The starting design is a 68-residue minibinder with three helices, set against diphthamide biosynthesis protein 3 from Clupeocephala.

Target: MSVFHDEVEIEDFEFDEETESFYFPCPCGDRFIITKEDLENGEEVATCPSCSLIVKVIYDKVGGVWFWTTHRGPAGLGSLSDP

Starting binder: PSPEEDERIYRRYYPEIKRIIDEIARRKGEELARRMWEKVDRWRARRGPVPGEALYRYILSRLRRAAQ

The binder gathers around target D6, which takes hydrogen bonds from W43 on helix 2 and Y58 on helix 3, and a salt bridge from R62. In the loop between these helices, R46 holds the target backbone at F4 and H5, while V50 rests against target P27 and L53.

Every structure, gain and loss here is computed rather than measured. Each variant is made from the template, the best design so far, and all mutations are in the binder.

## Variant 1

Problem: Would we regret ordering R46→K/P49→F/Y58→D/R62→V?

Solution: Probably; predicted binding is far worse, and no reliable pose emerges. The binder gives up the Y58 ring against target H5, F24 and P27, and the R62 salt bridge. Aspartate may also repel target D6, though no mutation can be blamed alone.

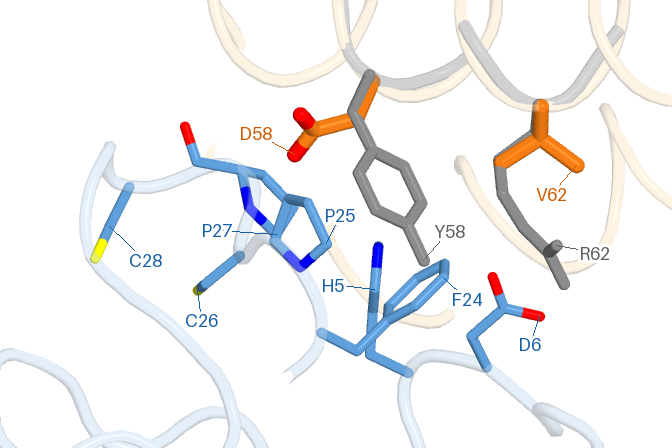
Y58→D/R62→V overlaid on the template's pose near target H5, D6, F24 and P27, with old side chains gray, new ones orange and target residues blue. Throughout, dashed lines are the polar contacts of just the one model drawn; only those that persist from model to model count as bonds in the text.

## Variant 2

Problem: How does L32→R/W43→F alter the interaction?

Solution: The predicted interaction is greatly diminished, with no dependable pose. On helix 2, L32 has no steady contact to lose, but phenylalanine cannot make the hydrogen bond from W43 to target D6, which may matter in this setting.

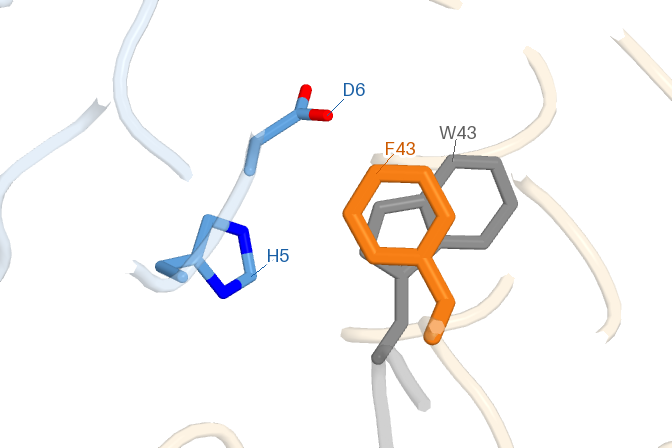
W43→F beside target H5 and D6.

## Variant 3

Problem: Does K28→R/L32→R/W43→F/S61→E bind worse than the template?

Solution: No, it is predicted to bind far better, and becomes the template. F43 still lies against target H5 and D6, without the hydrogen bond. E61 on helix 3 newly meets target P25, R32 grazes target E9 and D12, and R28 makes no steady contact.

Elsewhere, binder R46 loses some contacts, while K39 gains salt bridges to target D6 and E7 and a backbone hydrogen bond, perhaps compensating for the tryptophan. Only K28→R/S61→E separates this from variant 2, so the rescue lies within that pair.

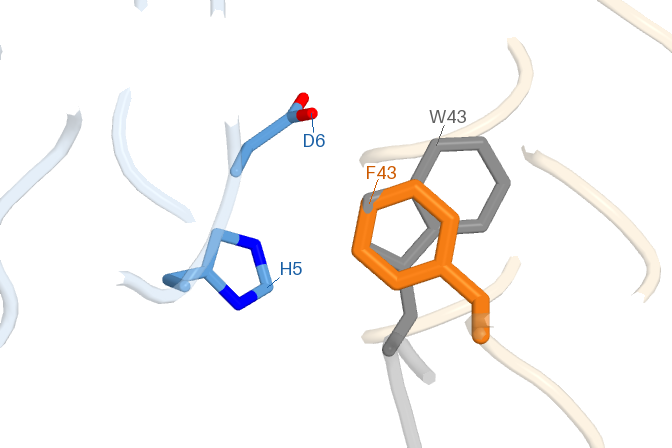
W43→F with target H5 and D6.

## Variant 4

Problem: A quick check on A54→P: gain, loss or wash?

Solution: A large predicted loss. A54 on helix 3 brushes target P27, and proline loses that touch. So slight a contact hardly explains the result.

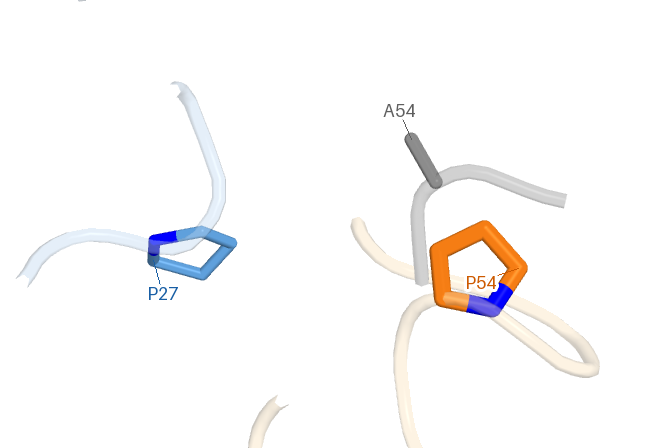
A54→P near target P27.

## Variant 5

Problem: Should we worry about binding with A66→V?

Solution: No, predicted binding stays about the same, and the template keeps A66. Either side chain on helix 3 only skims target D12, so the extra bulk seems to add nothing.

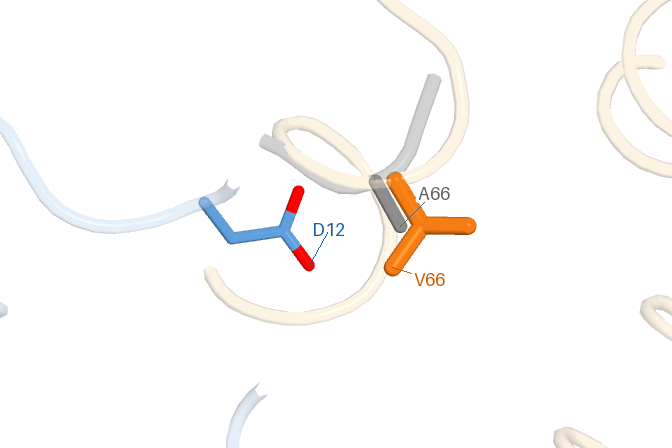
A66→V near target D12.

## Variant 6

Problem: Is G52→E/R62→A an order we would regret?

Solution: No, predicted binding improves, and both mutations carry forward. Position 52 has no steady contact either way. A62 keeps touching target F24 but gives up arginine's salt bridges to D6, E9 and D12 and its hydrogen bond to the E7 backbone. Binder K39 also loses its bridge to target E7. These contacts do not explain the gain.

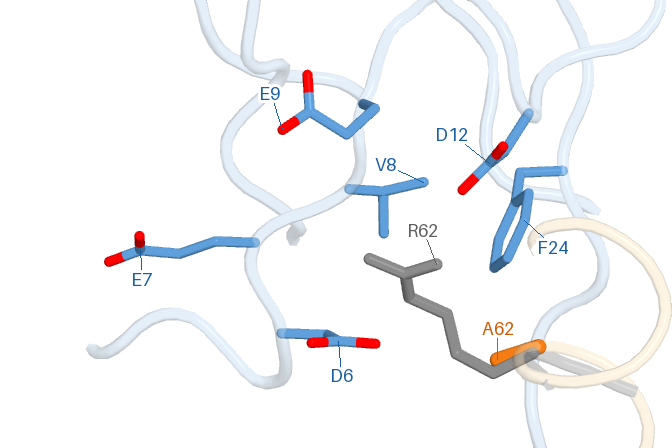
R62→A among target D6, E7, E9, D12 and F24.

## Variant 7

Problem: What does R46→K/P49→E do to the interaction?

Solution: It weakens it greatly in the prediction. In the loop, R46 hydrogen-bonds to the target backbone at F4 and H5, whereas lysine, lacking the branched tip, reaches only H5. E49 loses proline's light touch on target L53, and binder V50 leaves target P27, suggesting that the loop shifts.

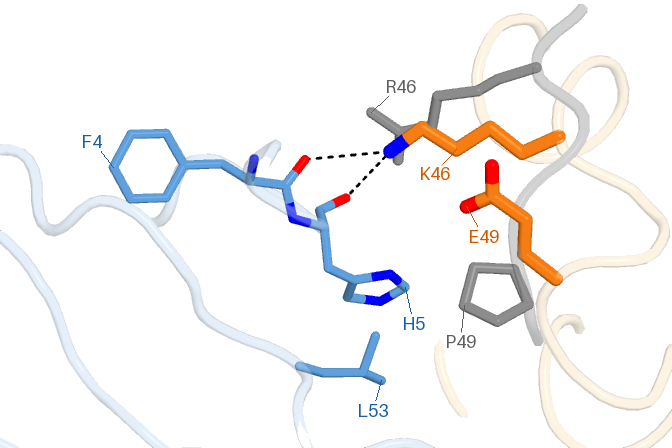
R46→K/P49→E beside target F4, H5 and L53.

## Variant 8

Problem: Is R32→Y/F43→Y worse at binding than the template?

Solution: Yes, it is predicted to be far worse, with no credible pose. Tyrosine cannot replace the salt bridges R32 now makes to target E11 and D12. The added hydroxyl at 43 may also fit poorly against target H5 and D6.

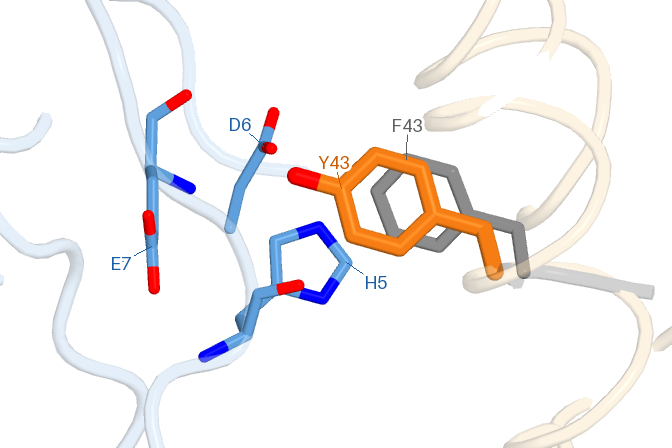
F43→Y overlaid on the template's pose near target H5, D6 and E7.

## Variant 9

Problem: Is V50→Y/R65→K a gain, a loss or a wash?

Solution: A large computed loss. Y50 keeps the loop's packing and adds a hydrogen bond to target H5. K65 on helix 3 retains the contacts with target E14, F24 and P25, but drops arginine's hydrogen bond to the D12 backbone. That loss, or tyrosine's bulk, may outweigh the new bond.

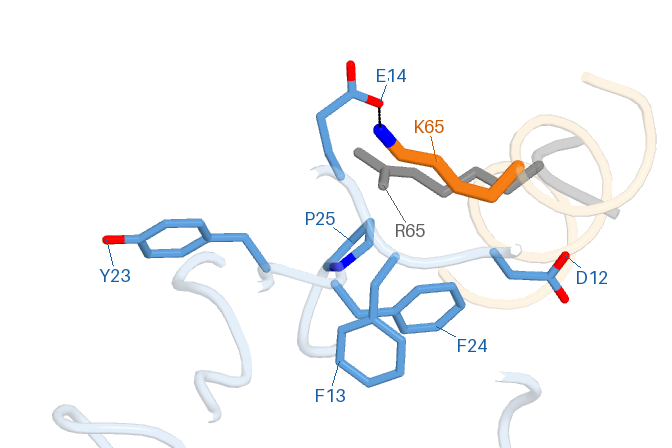
R65→K beside target D12, E14, F24 and P25.

## Variant 10

Problem: Is R32→D cause for concern?

Solution: Yes, binding is predicted to worsen sharply, and the pose becomes uncertain. An acid replaces the arginine that pairs with target E11 and D12, probably turning attraction into repulsion. As a lone mutation, it shows that position 32 matters in itself.

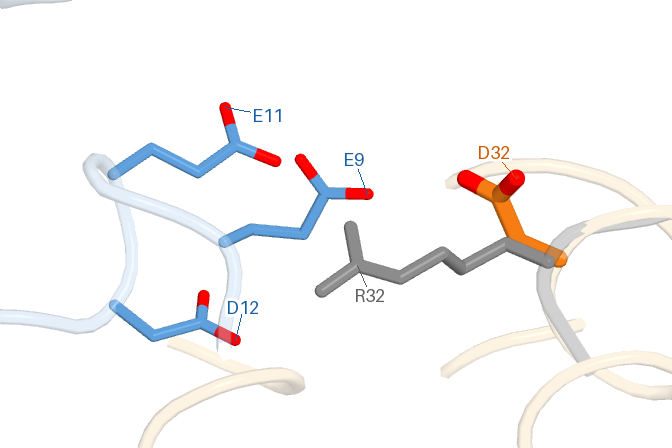
R32→D overlaid on the template's pose near target E9, E11 and D12.

## Variant 11

Problem: Would we be sorry to order E31→R/K39→I/D41→R/F43→Y?

Solution: Probably; modelled binding is far worse, without a trustworthy pose. All four lie on helix 2, where E31 and D41 have no steady target contact. Isoleucine cannot reproduce K39's bonds to target D6 and the E7 backbone, a plausible cause, though Y43 is also suspect.

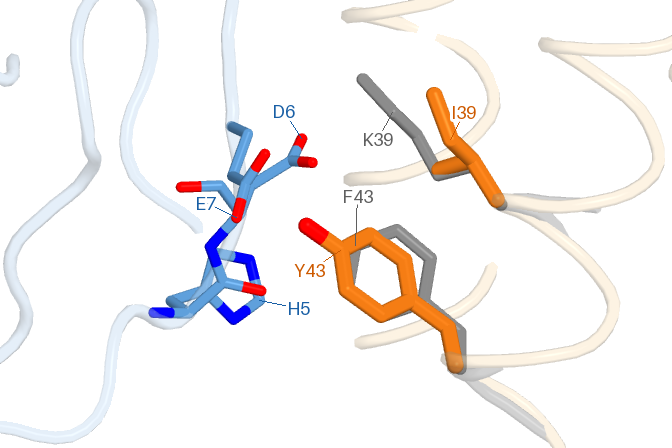
K39→I/F43→Y overlaid on the template's pose near target H5, D6 and E7.

## Variant 12

Problem: How does the interaction respond to D22→R/E38→R/K39→I/A54→P?

Solution: It is predicted to weaken greatly, leaving no clear pose. Binder D22 and E38 make no steady contact, and A54 only a faint one. Losing K39's charge beside target D6 is again a likely contributor, but is not isolated.

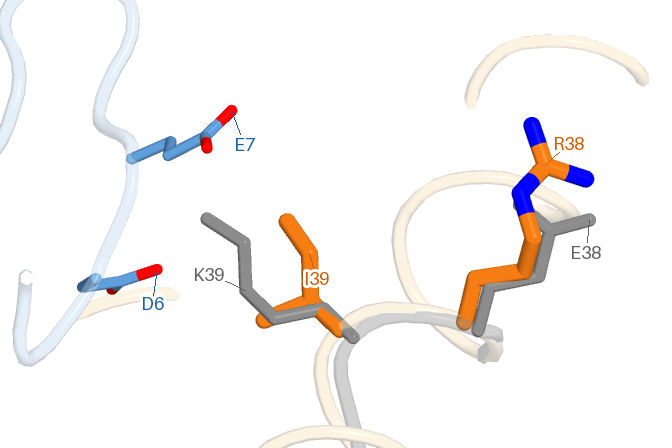
E38→R/K39→I overlaid on the template's pose near target D6 and E7.

## Variant 13

Problem: Does R32→L/F43→W bind less well than the template?

Solution: Yes, far less well by prediction, with no reliable pose. Both mutations restore starting residues. Tryptophan could offer target D6 a hydrogen bond again, but leucine cannot pair with target E11 and D12, on which this template may now depend.

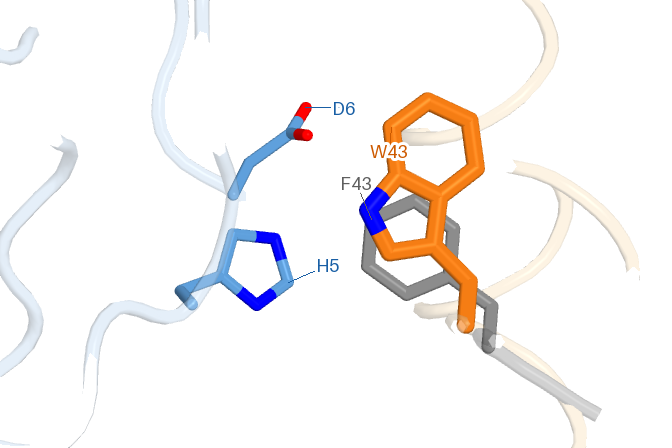
F43→W overlaid on the template's pose near target H5 and D6.

## Variant 14

Problem: A54→P on the present template: gain, loss or wash?

Solution: A predicted gain, and it joins the template. Proline brushes target P27 just as alanine does, so contacts offer no explanation. The same mutation fares badly in variant 4, before G52→E/R62→A; perhaps proline's rigidity early in helix 3 suits only the newer setting.

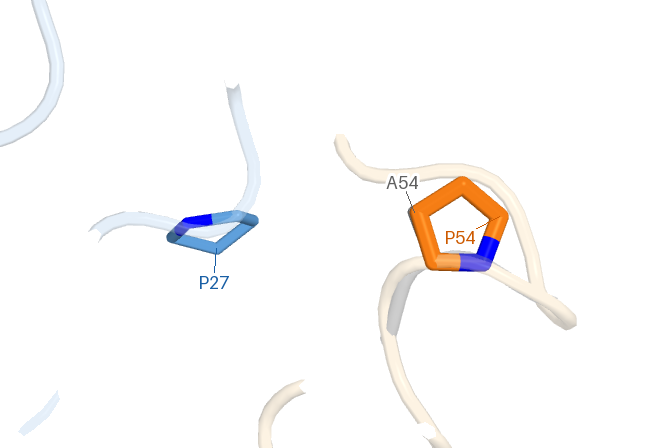
A54→P beside target P27.

## Variant 15

Problem: Should R32→Q/K39→Q/R46→M/V50→I make us nervous?

Solution: Yes, expected binding falls steeply, and no convincing pose remains. Glutamines remove the charges facing target D12 and D6, and methionine cannot make R46's side-chain hydrogen bonds. I50 is a milder change beside target P27 and L53, but its share is unknown.

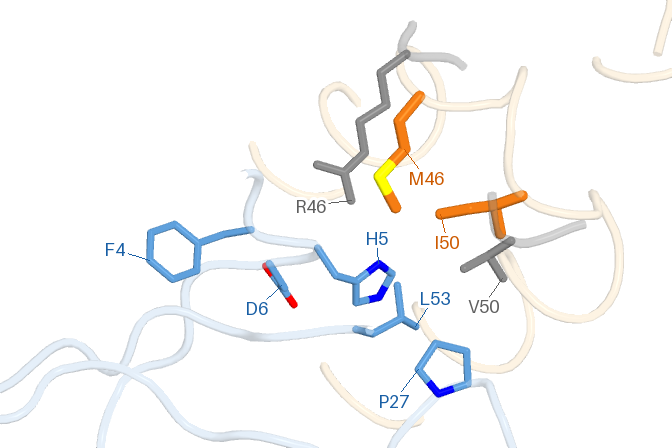
R46→M/V50→I overlaid on the template's pose near target F4, H5, P27 and L53.

## Variant 16

Problem: Would ordering R32→L/F43→W/V50→R/E61→W bring regret?

Solution: Probably; predicted binding is far worse, with the pose unresolved. Beyond repeating variant 13's pair, it puts a charge against nonpolar target P27 and L53 and a large ring by P25. The repeated pair alone could account for the loss.

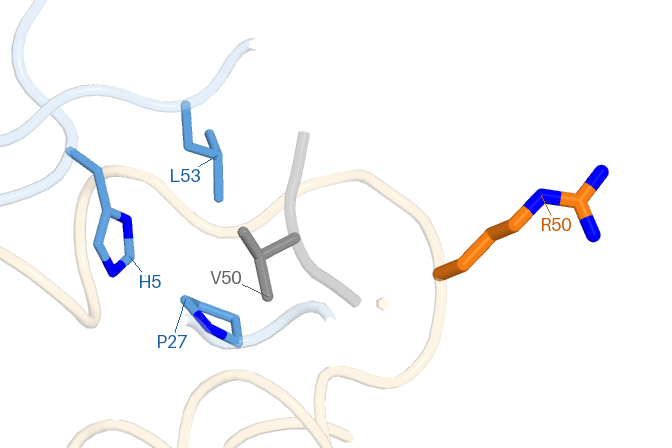
V50→R overlaid on the template's pose near target H5, P27 and L53.

## Variant 17

Problem: How does K39→L/F43→L/P49→A/Y58→A change the interaction?

Solution: The computed interaction is greatly diminished, with no firm pose. Target D6 loses both its salt bridge from K39 and its hydrogen bond from Y58. Removing the rings at 43 and 58 probably also strips packing from target H5, F24 and P27.

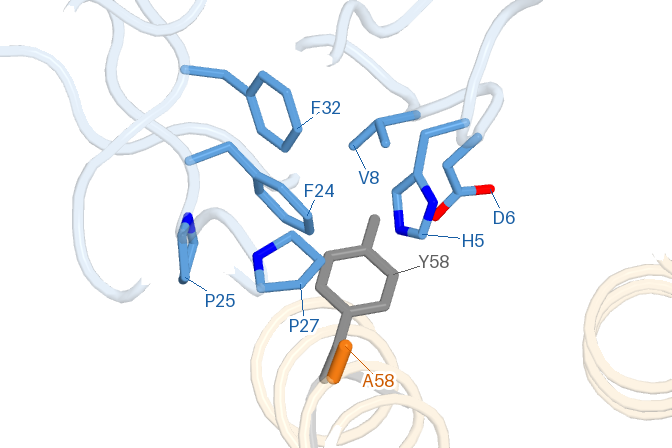
Y58→A overlaid on the template's pose near target H5, D6, F24 and P27.

## What the target wants

The best design is variant 14, carrying K28→R/L32→R/W43→F/G52→E/A54→P/S61→E/R62→A. It is predicted to bind far better than the start, with a confidently modelled interface.

Final binder: PSPEEDERIYRRYYPEIKRIIDEIARRRGEERARRMWEKVDRFRARRGPVPEEPLYRYILEALRRAAQ

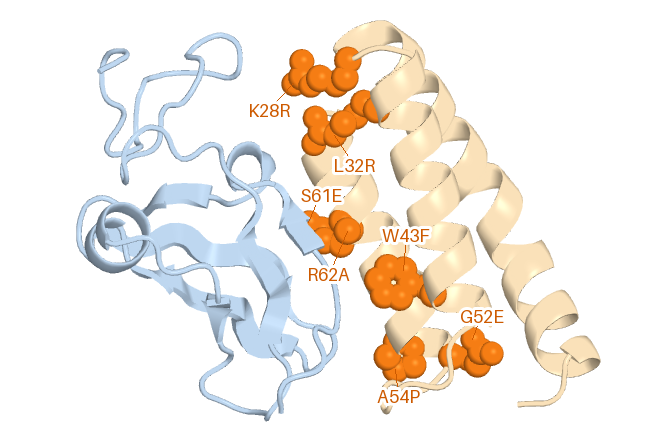
The final complex, with the target pale blue, the binder pale orange and side chains that differ from the start as orange spheres.

The predictions favor positive side chains facing the target's acids: R32 at D12, K39 at D6 and R65 at E14. They favor aromatic F43 and Y58 against target H5 and D6, with Y58 extending to F24 and P27. In the loop, they favor R46 for backbone hydrogen bonds and compact, nonpolar V50 against target P27 and L53. Binder E61 and A62 complete the packing on target P25 and F24.

They disfavor an acid at 32 and, on the less direct evidence of combined mutations, removing the charge at 32 or 39, losing the Y58 ring, or exchanging arginine for lysine at 46 or 65. More salt bridges do not always mean better predicted binding, and a proline's value can depend on its template.